The target is a phage tail assembly protein from Neisseriaceae: MAQNEAQKLQQKIGVTQTIQLVQPIETPNGTVTEVTTRRVLVKDYKQAAELYPNSAALQQIHVMALASGLMPEDFENMAWEDYSKLQTFCIGAN

The starting antibody Fv, with its heavy chain (HC) and light chain (LC) each numbered sequentially: VH: QVQLVESGGGVVQPGRSLRLSCAASGFTFSKYRLHWVRQAPGKGLEWVAVISRSGSSTYSVDSVKGRFTISRDNSKNTLFLQMNSLRAEDTAVYYCAKANVKTQYSYGIDVWGQGTTVTVSS VL: QSVLTQPPSVSAAPGQKVTISCSGSSSLIEAKYISWYQQLPGTAPKLLIYDDSKRESGIPDRFSGSKSGTSTTLGITGLQTGDEADYYCGTFDLSRMRYVFGGGTKLTVL

Backbone model:
């Protein structure tokens, strides 16, 4: 699978992990079967809080989008088990 | 052939409202994010708003926030811009634009409409 | 307010080469895909270059895009009078969920 510029930059500057999706998601560019993500940074939360000052849920989805290079809307149809695996790595809970 | 056709422009007084429409054809409308972009006479391009594929999320430039509402009807392949409390600085050609999605991380604009003109003058 | 900086104008004679620069913060340029748009007088913009360096279908290979660090460049060789237009760079700022255009560059073919 070809990497994009955001994924290449993530590999240069930090720890990343590739998570295989139990339930692939459909995006306008095709079926996504795996997601490569980095740890979230404090600045990611700061930017999300500015964008969504009244919704912790939207802030969390947005930081996941920043860390993975997906759009926030791509998470709407993600299986909870897949979301939970990504979130656990992104926020450093494992 | 992918096509976007804007309509609903006109001349209005400050404080009034207009609703722009963009009729889309030649692609699966619901698969793509859509934008409004405007251009004041003699000026550069200014991004106005974007709407998610389902229409569930919208974002706009600060200068129109609270006054303009982007929306879409996926059953009618139509994008809308409701413009309230219009000001002279909103005078521009308004373009409908389709997101470029050649990869899942490619976010450019690949198709533009011909534009519709909004003139706000007293 | 976004700041993608382009020179306001450039000019060259027919047959010559020009470059148009687009610069901004590392968060706008280095980590993002850049597109270039051409707007001929009196017309809607059209996509020339996407994903930093890829030409849209139908765009002659005289048009090229490149990116190095926080700077990106549109190159046009073999200038023709029909290339006289305004040129814009643009990118999507995911952190703010907004699209950003440069200020535009007017190309004059003398």
């Amino acid at each position: 699978m070809a990497q994009n510029e955001a994924q290449k930059l993530q590999q240069k500057i930090g720890v990343t992990q590739t998570i295989q999706l139990v339930q692939p998601i459909e995006t306008p560019n095709g079926t996504v079967t795996e997601v490569t993500t980095r740890r979230v940074l404090v600045k990611d939360y700061k930017q999300a809080a500015e964008l969504y000052p009244n919704s912790a849920a939207l802030q969390q989805i947005h930081v996941m989008a920043l860390a993975s290079g997906l759009m926030p809307e791509d998470f709407e149809n993600m299986a909870w088990e897949d979301y939970s695996k990504l979130q656990t790595f992104c926020i450093g809970a494992n | 052939q992918v096509q976007l056709v804007e309509s609903g422009g006109g001349v209005v007084q400050p404080g009034r409202s207009l609703r722009l429409s963009c009729a889309a054809s030649g692609f699966t409308f619901s698969k793509y994010r859509l934008h409004w972009v405007r251009q004041a006479p003699g000026k550069g391009l200014e991004w106005v708003a974007v709407i998610s594929r389902s229409g569930s999320s919208t974002y706009s430039v600060d200068s129109v926030k609270g006054r303009f509402t982007i929306s879409r009807d996926n059953s009618k392949n139509t994008l809308f811009l409701q413009m309230n409390s219009l000001r002279a600085e909103d005078t521009a050609v308004y373009y409908c634009a389709k997101a470029n999605v050649k990869t899942q991380y490619s976010y450019g604009i690949d198709v533009w409409g011909q534009g519709t003109t909004v003139t706000v003058s007293s | 307010q976004s700041v993608l900086t382009q020179p306001p104008s450039v000019s060259a004679a027919p047959g010559q080469k020009v470059t148009i620069s687009c610069s901004g913060s590392s968060s706008l340029i280095e980590a993002k895909y850049i597109s270039w748009y051409q707007q001929l007088p009196g017309t809607a913009p059209k996509l020339l270059i996407y994903d930093d360096s890829k030409r849209e279908s139908g765009i002659p290979d005289r048009f090229s895009g490149s990116k190095s660090g926080t700077s990106t460049t549109l190159g046009i060789t073999g200038l023709q009078t029909g290339d006289e237009a305004d040129y814009y760079c643009g990118t999507f700022d995911l952190s703010r969920m907004r699209y950003v255009f440069g200020g535009g560059t007017k190309l004059t073919v003398l």

All structures and effects on binding here are a prediction model's estimates, not measurements.

The first step made HC S54R, HC Y105R and LC S95N in the starting design, the initial template. HC Y105 had rested against target N4 and G69, LC S95 had hydrogen-bonded through its backbone to target H62, and HC S54 had no regular partner. Predicted engagement faded sharply. The variant could not be placed reliably on the target, leaving the cause unclear.

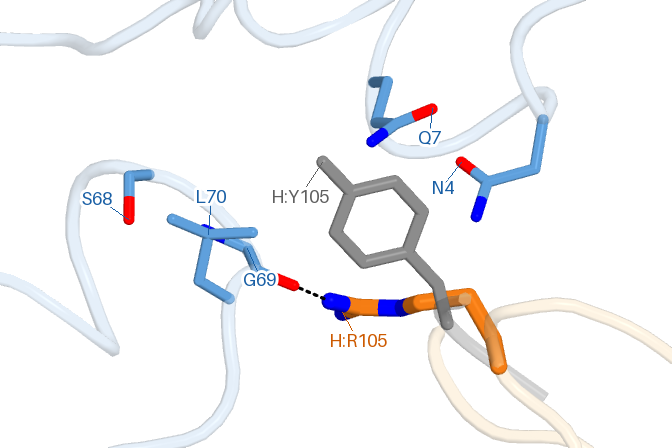
HC Y105R near target N4 and G69, with the old side chain gray, the new one orange and target residues blue. Here and below, any dashes link polar atoms that lie close in one sampled model; a bond that most other predictions lack is treated as absent in the text.

Next, HC V101T and HC Y105N replaced a valine lying against target P28 and the same tyrosine. This binder was predicted to engage less tightly than the template. No dependable pose emerged, though the more polar replacements may have sacrificed useful packing.

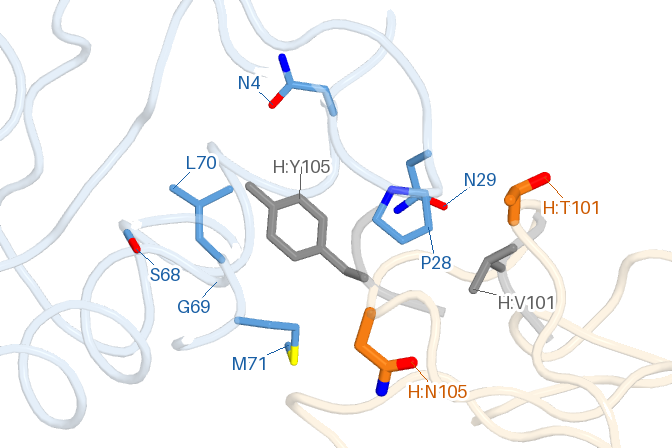
HC Y105N and V101T near target N4, P28 and G69.

HC Y59L and HC Y105L exchanged two tyrosines for leucine, the first of which had packed against and hydrogen-bonded to target Y52. The pair seemed to hurt modelled binding badly. The pose was uncertain, but leucine perhaps could not stand in for a ring and hydroxyl at one or both sites.

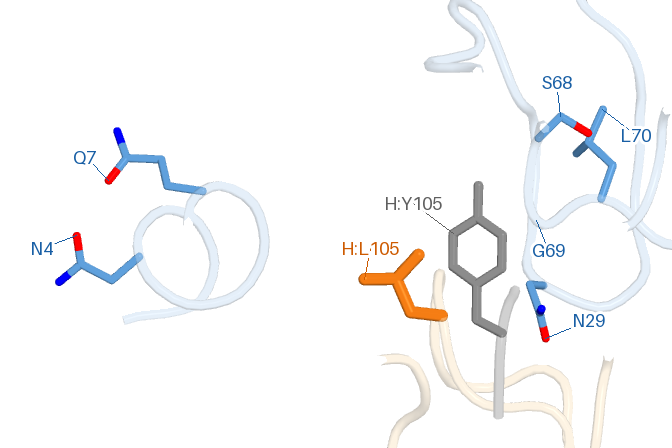
HC Y105L near target N4, S68 and G69.

The fourth step combined HC S52I, R53K and V101P. HC S52 had grazed target E73, while HC R53 had formed salt bridges with target E73 and D74 and, like HC V101, touched target P28. Built into the template, these substitutions greatly loosened predicted binding. Without a trustworthy pose, none could be singled out.

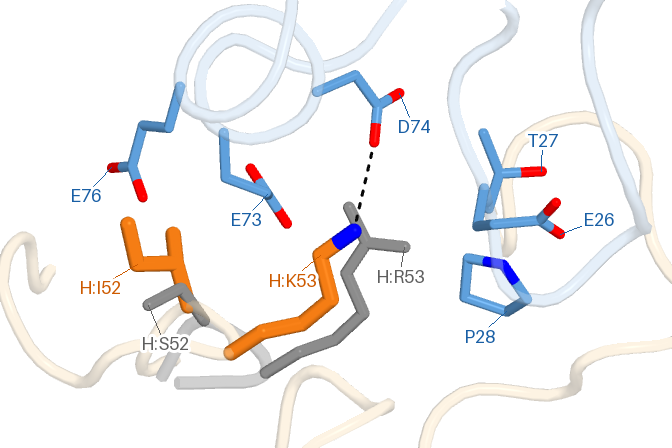
HC R53K and S52I near target P28, E73 and D74.

HC R33I and HC R53Y replaced both arginines paired with target E73, of which HC R33 had also leaned on target M71. Computed engagement weakened. Placement was again unreliable, but removing both positive charges beside an acidic patch was a plausible cost.

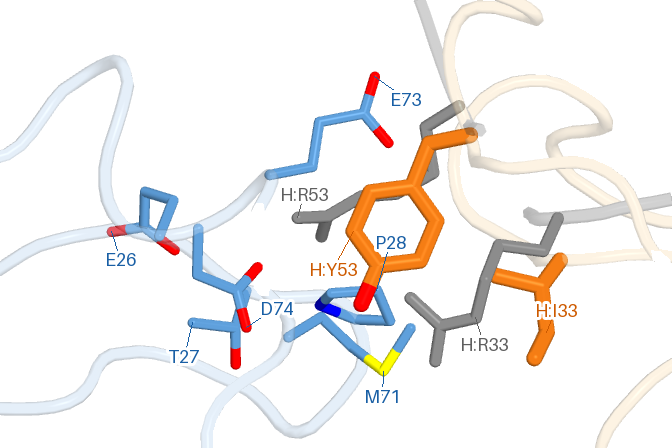
HC R53Y and R33I near target M71, E73 and D74.

HC R33Y revisited that arginine, alongside LC A31E, where alanine had brushed target L9. The binder bearing both was predicted to engage more tightly, and it became the template. In a shifted pose, HC Y33 kept the packing on target M71 and hydrogen-bonded to target E73, which also gained bonds from HC R53 and S54. LC E31 had no consistent partner. Tyrosine may suit this junction of oily and acidic side chains, although the substitutions were not separated.

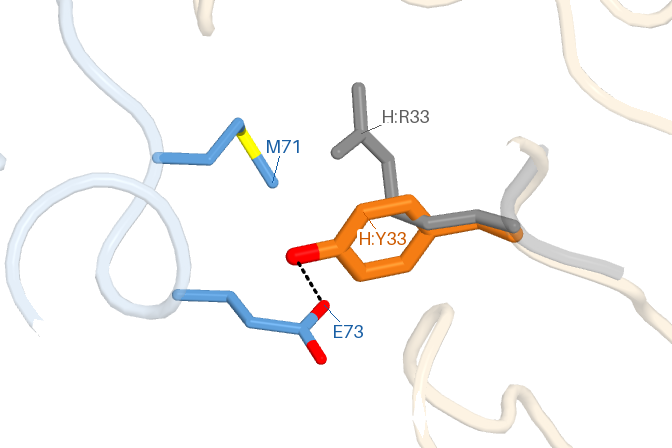
HC R33Y beside target M71 and E73.

HC K102R and HC Y107R followed, replacing a lysine against target N29 and a tyrosine just reaching target M71. Together they seemed not to matter for predicted binding, so the template stayed. HC R107 packed on target M71 and bonded to the backbone of target G69, but HC R102 only skimmed target N29 and HC Q104 lost hydrogen bonds. Gains and losses may have cancelled.

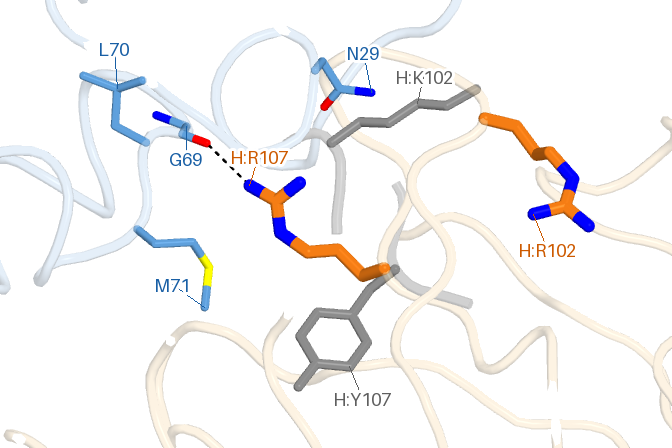
HC Y107R and K102R near target N29, G69 and M71.

The eighth step paired HC K102P, again beside target N29, with LC D93E, at a position without lasting contacts. Introduced into the template, they loosened modelled binding. The pose moved, HC P102 met target P28, and LC E93 remained unengaged. HC V101 lost its backbone hydrogen bond to target N29, possibly because proline constrained the loop.

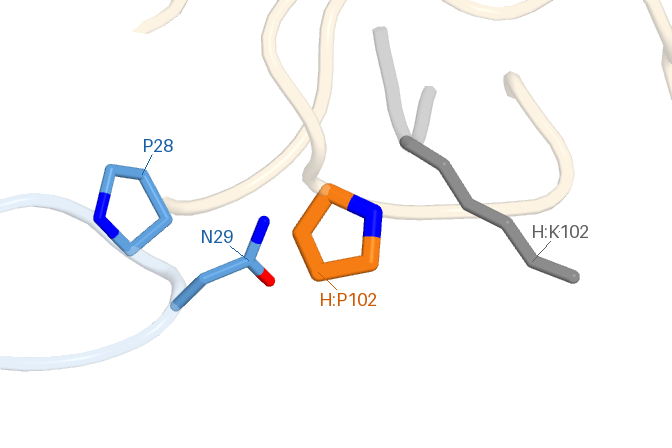
HC K102P near target P28 and N29, with the old binder overlaid on the new pose.

HC S54G, K102R and Y105G altered residues that had contacted, respectively, target E73, target N29, and target L9 and G69. Predicted engagement declined. In the altered pose, HC G54 kept only a backbone bond to target E73, while HC R102 and G105 grazed target N29 and A2. The glycines probably gave up packing and added flexibility.

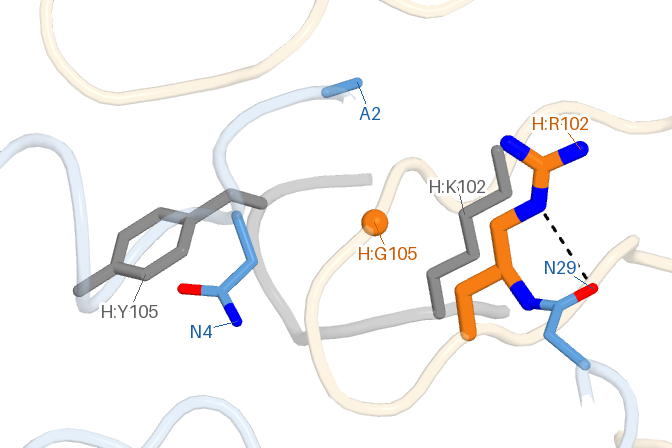
HC Y105G and K102R near target A2, N4 and N29, with the old binder overlaid on the new pose.

Then came HC S52N, S57E and K102R. HC S52 had lightly touched target E73, HC S57 had no stable contact, and HC K102 had lain against target N29. This binder was expected to hold more tightly and became the template. HC N52 hydrogen-bonded to target E73, HC E57 brushed target Y52 and L58, and HC R102 packed on target N29. LC E31 also gained a salt bridge with target K43, so the benefit may have been spread across both chains.

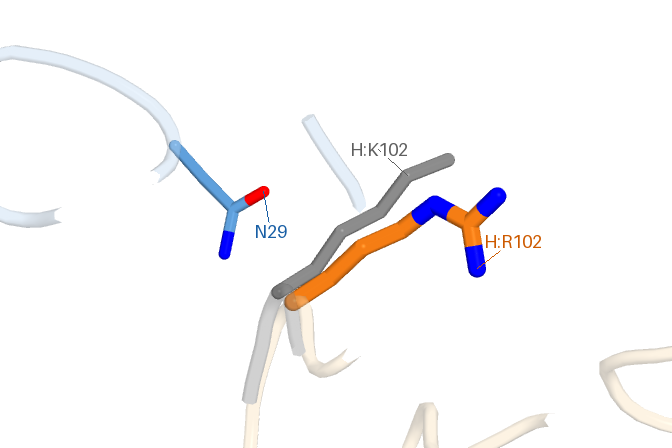
HC K102R beside target N29.

HC A99L, made alone, enlarged a residue with no sustained target contact. It seemed to help predicted binding greatly and was carried forward. The leucine had no steady target partner either, but HC Y105 gained hydrogen bonds to target Q10 and the target A67 backbone, plus packing on target S68. Some contacts disappeared, including the bond from HC N52 to target E73. The added bulk presumably braced the third HC loop, seating its tyrosine better.

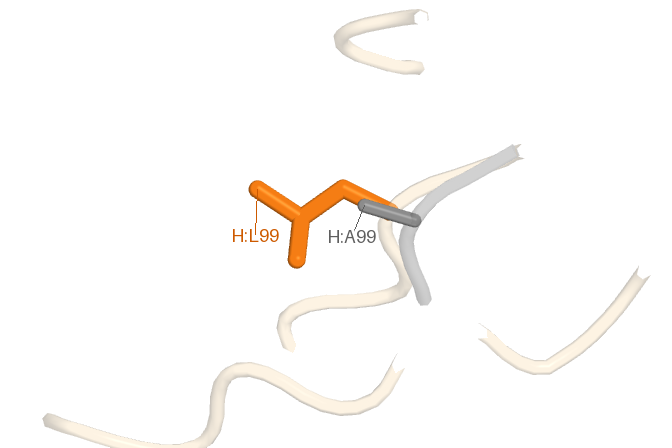
HC A99L, with no target residue close enough to draw.

LC Y33N removed a ring that had rested on target L9. Placed in the template, it loosened computed binding. Asparagine made no lasting contact, and HC Y105 lost its hold on target Q10. A short polar side chain was probably poor cover for the target's leucine.

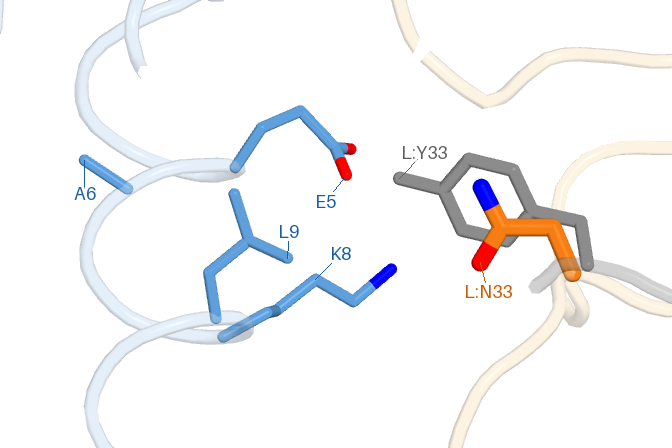
LC Y33N near target E5, A6 and L9.

The next step joined HC V101Y, LC Y33W and LC R96M. HC V101 had touched target M71 and bonded through its backbone to target N29, LC Y33 had covered target L9, and LC R96 had grazed target L51. Predicted engagement fell steeply. HC Y101 reached target T27, P28, M71 and D74, LC W33 lay on target E5, and LC M96 skimmed target Q47 and L51. LC L94 lost its backbone bond to target H62, suggesting that the larger rings disturbed the fit despite their new contacts.

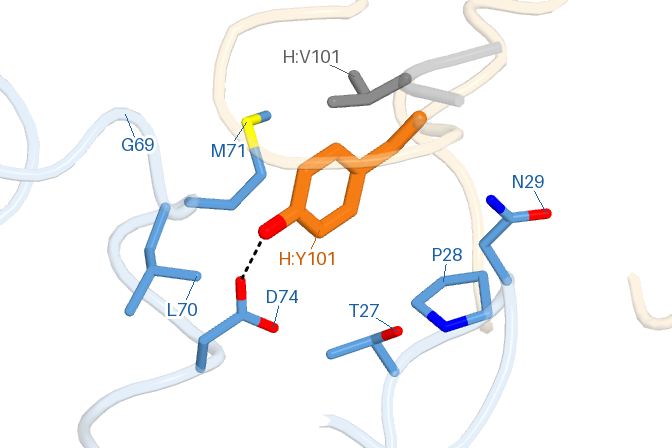
HC V101Y near target T27, P28, M71 and D74.

HC R102K restored lysine where arginine now only just reached target N29. The binder bearing it was predicted to engage less tightly than the template. Lysine grazed the same residue, so direct contacts did not explain the difference. HC Y105 lost a bond to the target L66 backbone, hinting that arginine supported the loop's shape.

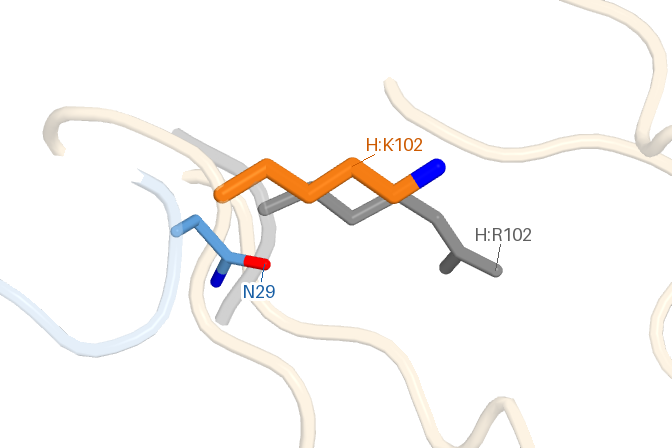
HC R102K beside target N29.

HC N52S and LC E31A also restored starting residues. HC N52 had brushed target E73, while LC E31 had packed on target I13 and paired with target K43. The combination seemed to hurt modelled binding severely. HC S52 bonded to target E73, but HC Y33 lost its contacts there, and LC A31 had no partner. The missing salt bridge, the rearrangement around target E73, or both could have been responsible.

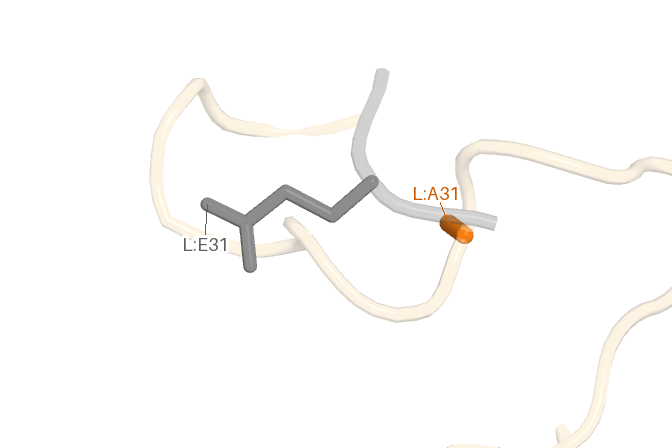
LC E31A, with the old binder overlaid on the new pose and no target residue close enough to draw.

The best design, predicted to bind far better than the start, carried HC R33Y, S52N, S57E, A99L and K102R with LC A31E: VH: QVQLVESGGGVVQPGRSLRLSCAASGFTFSKYYLHWVRQAPGKGLEWVAVINRSGSETYSVDSVKGRFTISRDNSKNTLFLQMNSLRAEDTAVYYCAKLNVRTQYSYGIDVWGQGTTVTVSS VL: QSVLTQPPSVSAAPGQKVTISCSGSSSLIEEKYISWYQQLPGTAPKLLIYDDSKRESGIPDRFSGSKSGTSTTLGITGLQTGDEADYYCGTFDLSRMRYVFGGGTKLTVL

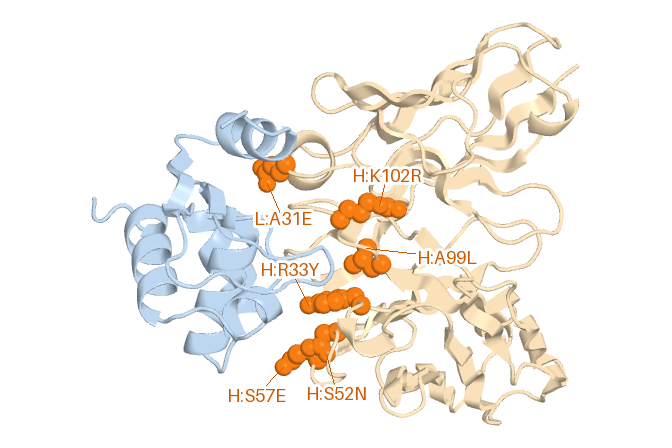
The final complex, with the target pale blue, the binder pale orange and side chains that differ from the start as orange spheres.

The predictions favored tyrosines at the main packing sites. HC Y105 lay across target A6, L9 and Q10 while bonding to the target backbone at L66, A67 and G69. LC Y33 covered target L9, HC Y59 met target L51 and Y52, and HC Y33 spanned target M71 and E73. Hydrophobic side chains at HC V101, LC F92 and LC L94 surrounded target M71.

The favored design also matched charges, with HC R53 facing target D74 and LC E31 facing target K43, though neither was tested alone. Leucine at HC 99 and arginine at HC 102 each improved predicted binding with little direct contact, probably by positioning the loop.

The predictions argued against shrinking LC Y33 to asparagine. Less certainly, since these changes came in combinations, they disfavored replacing HC Y105 or R53, putting proline in the third HC loop, and crowding HC 101 and LC 33 with larger side chains.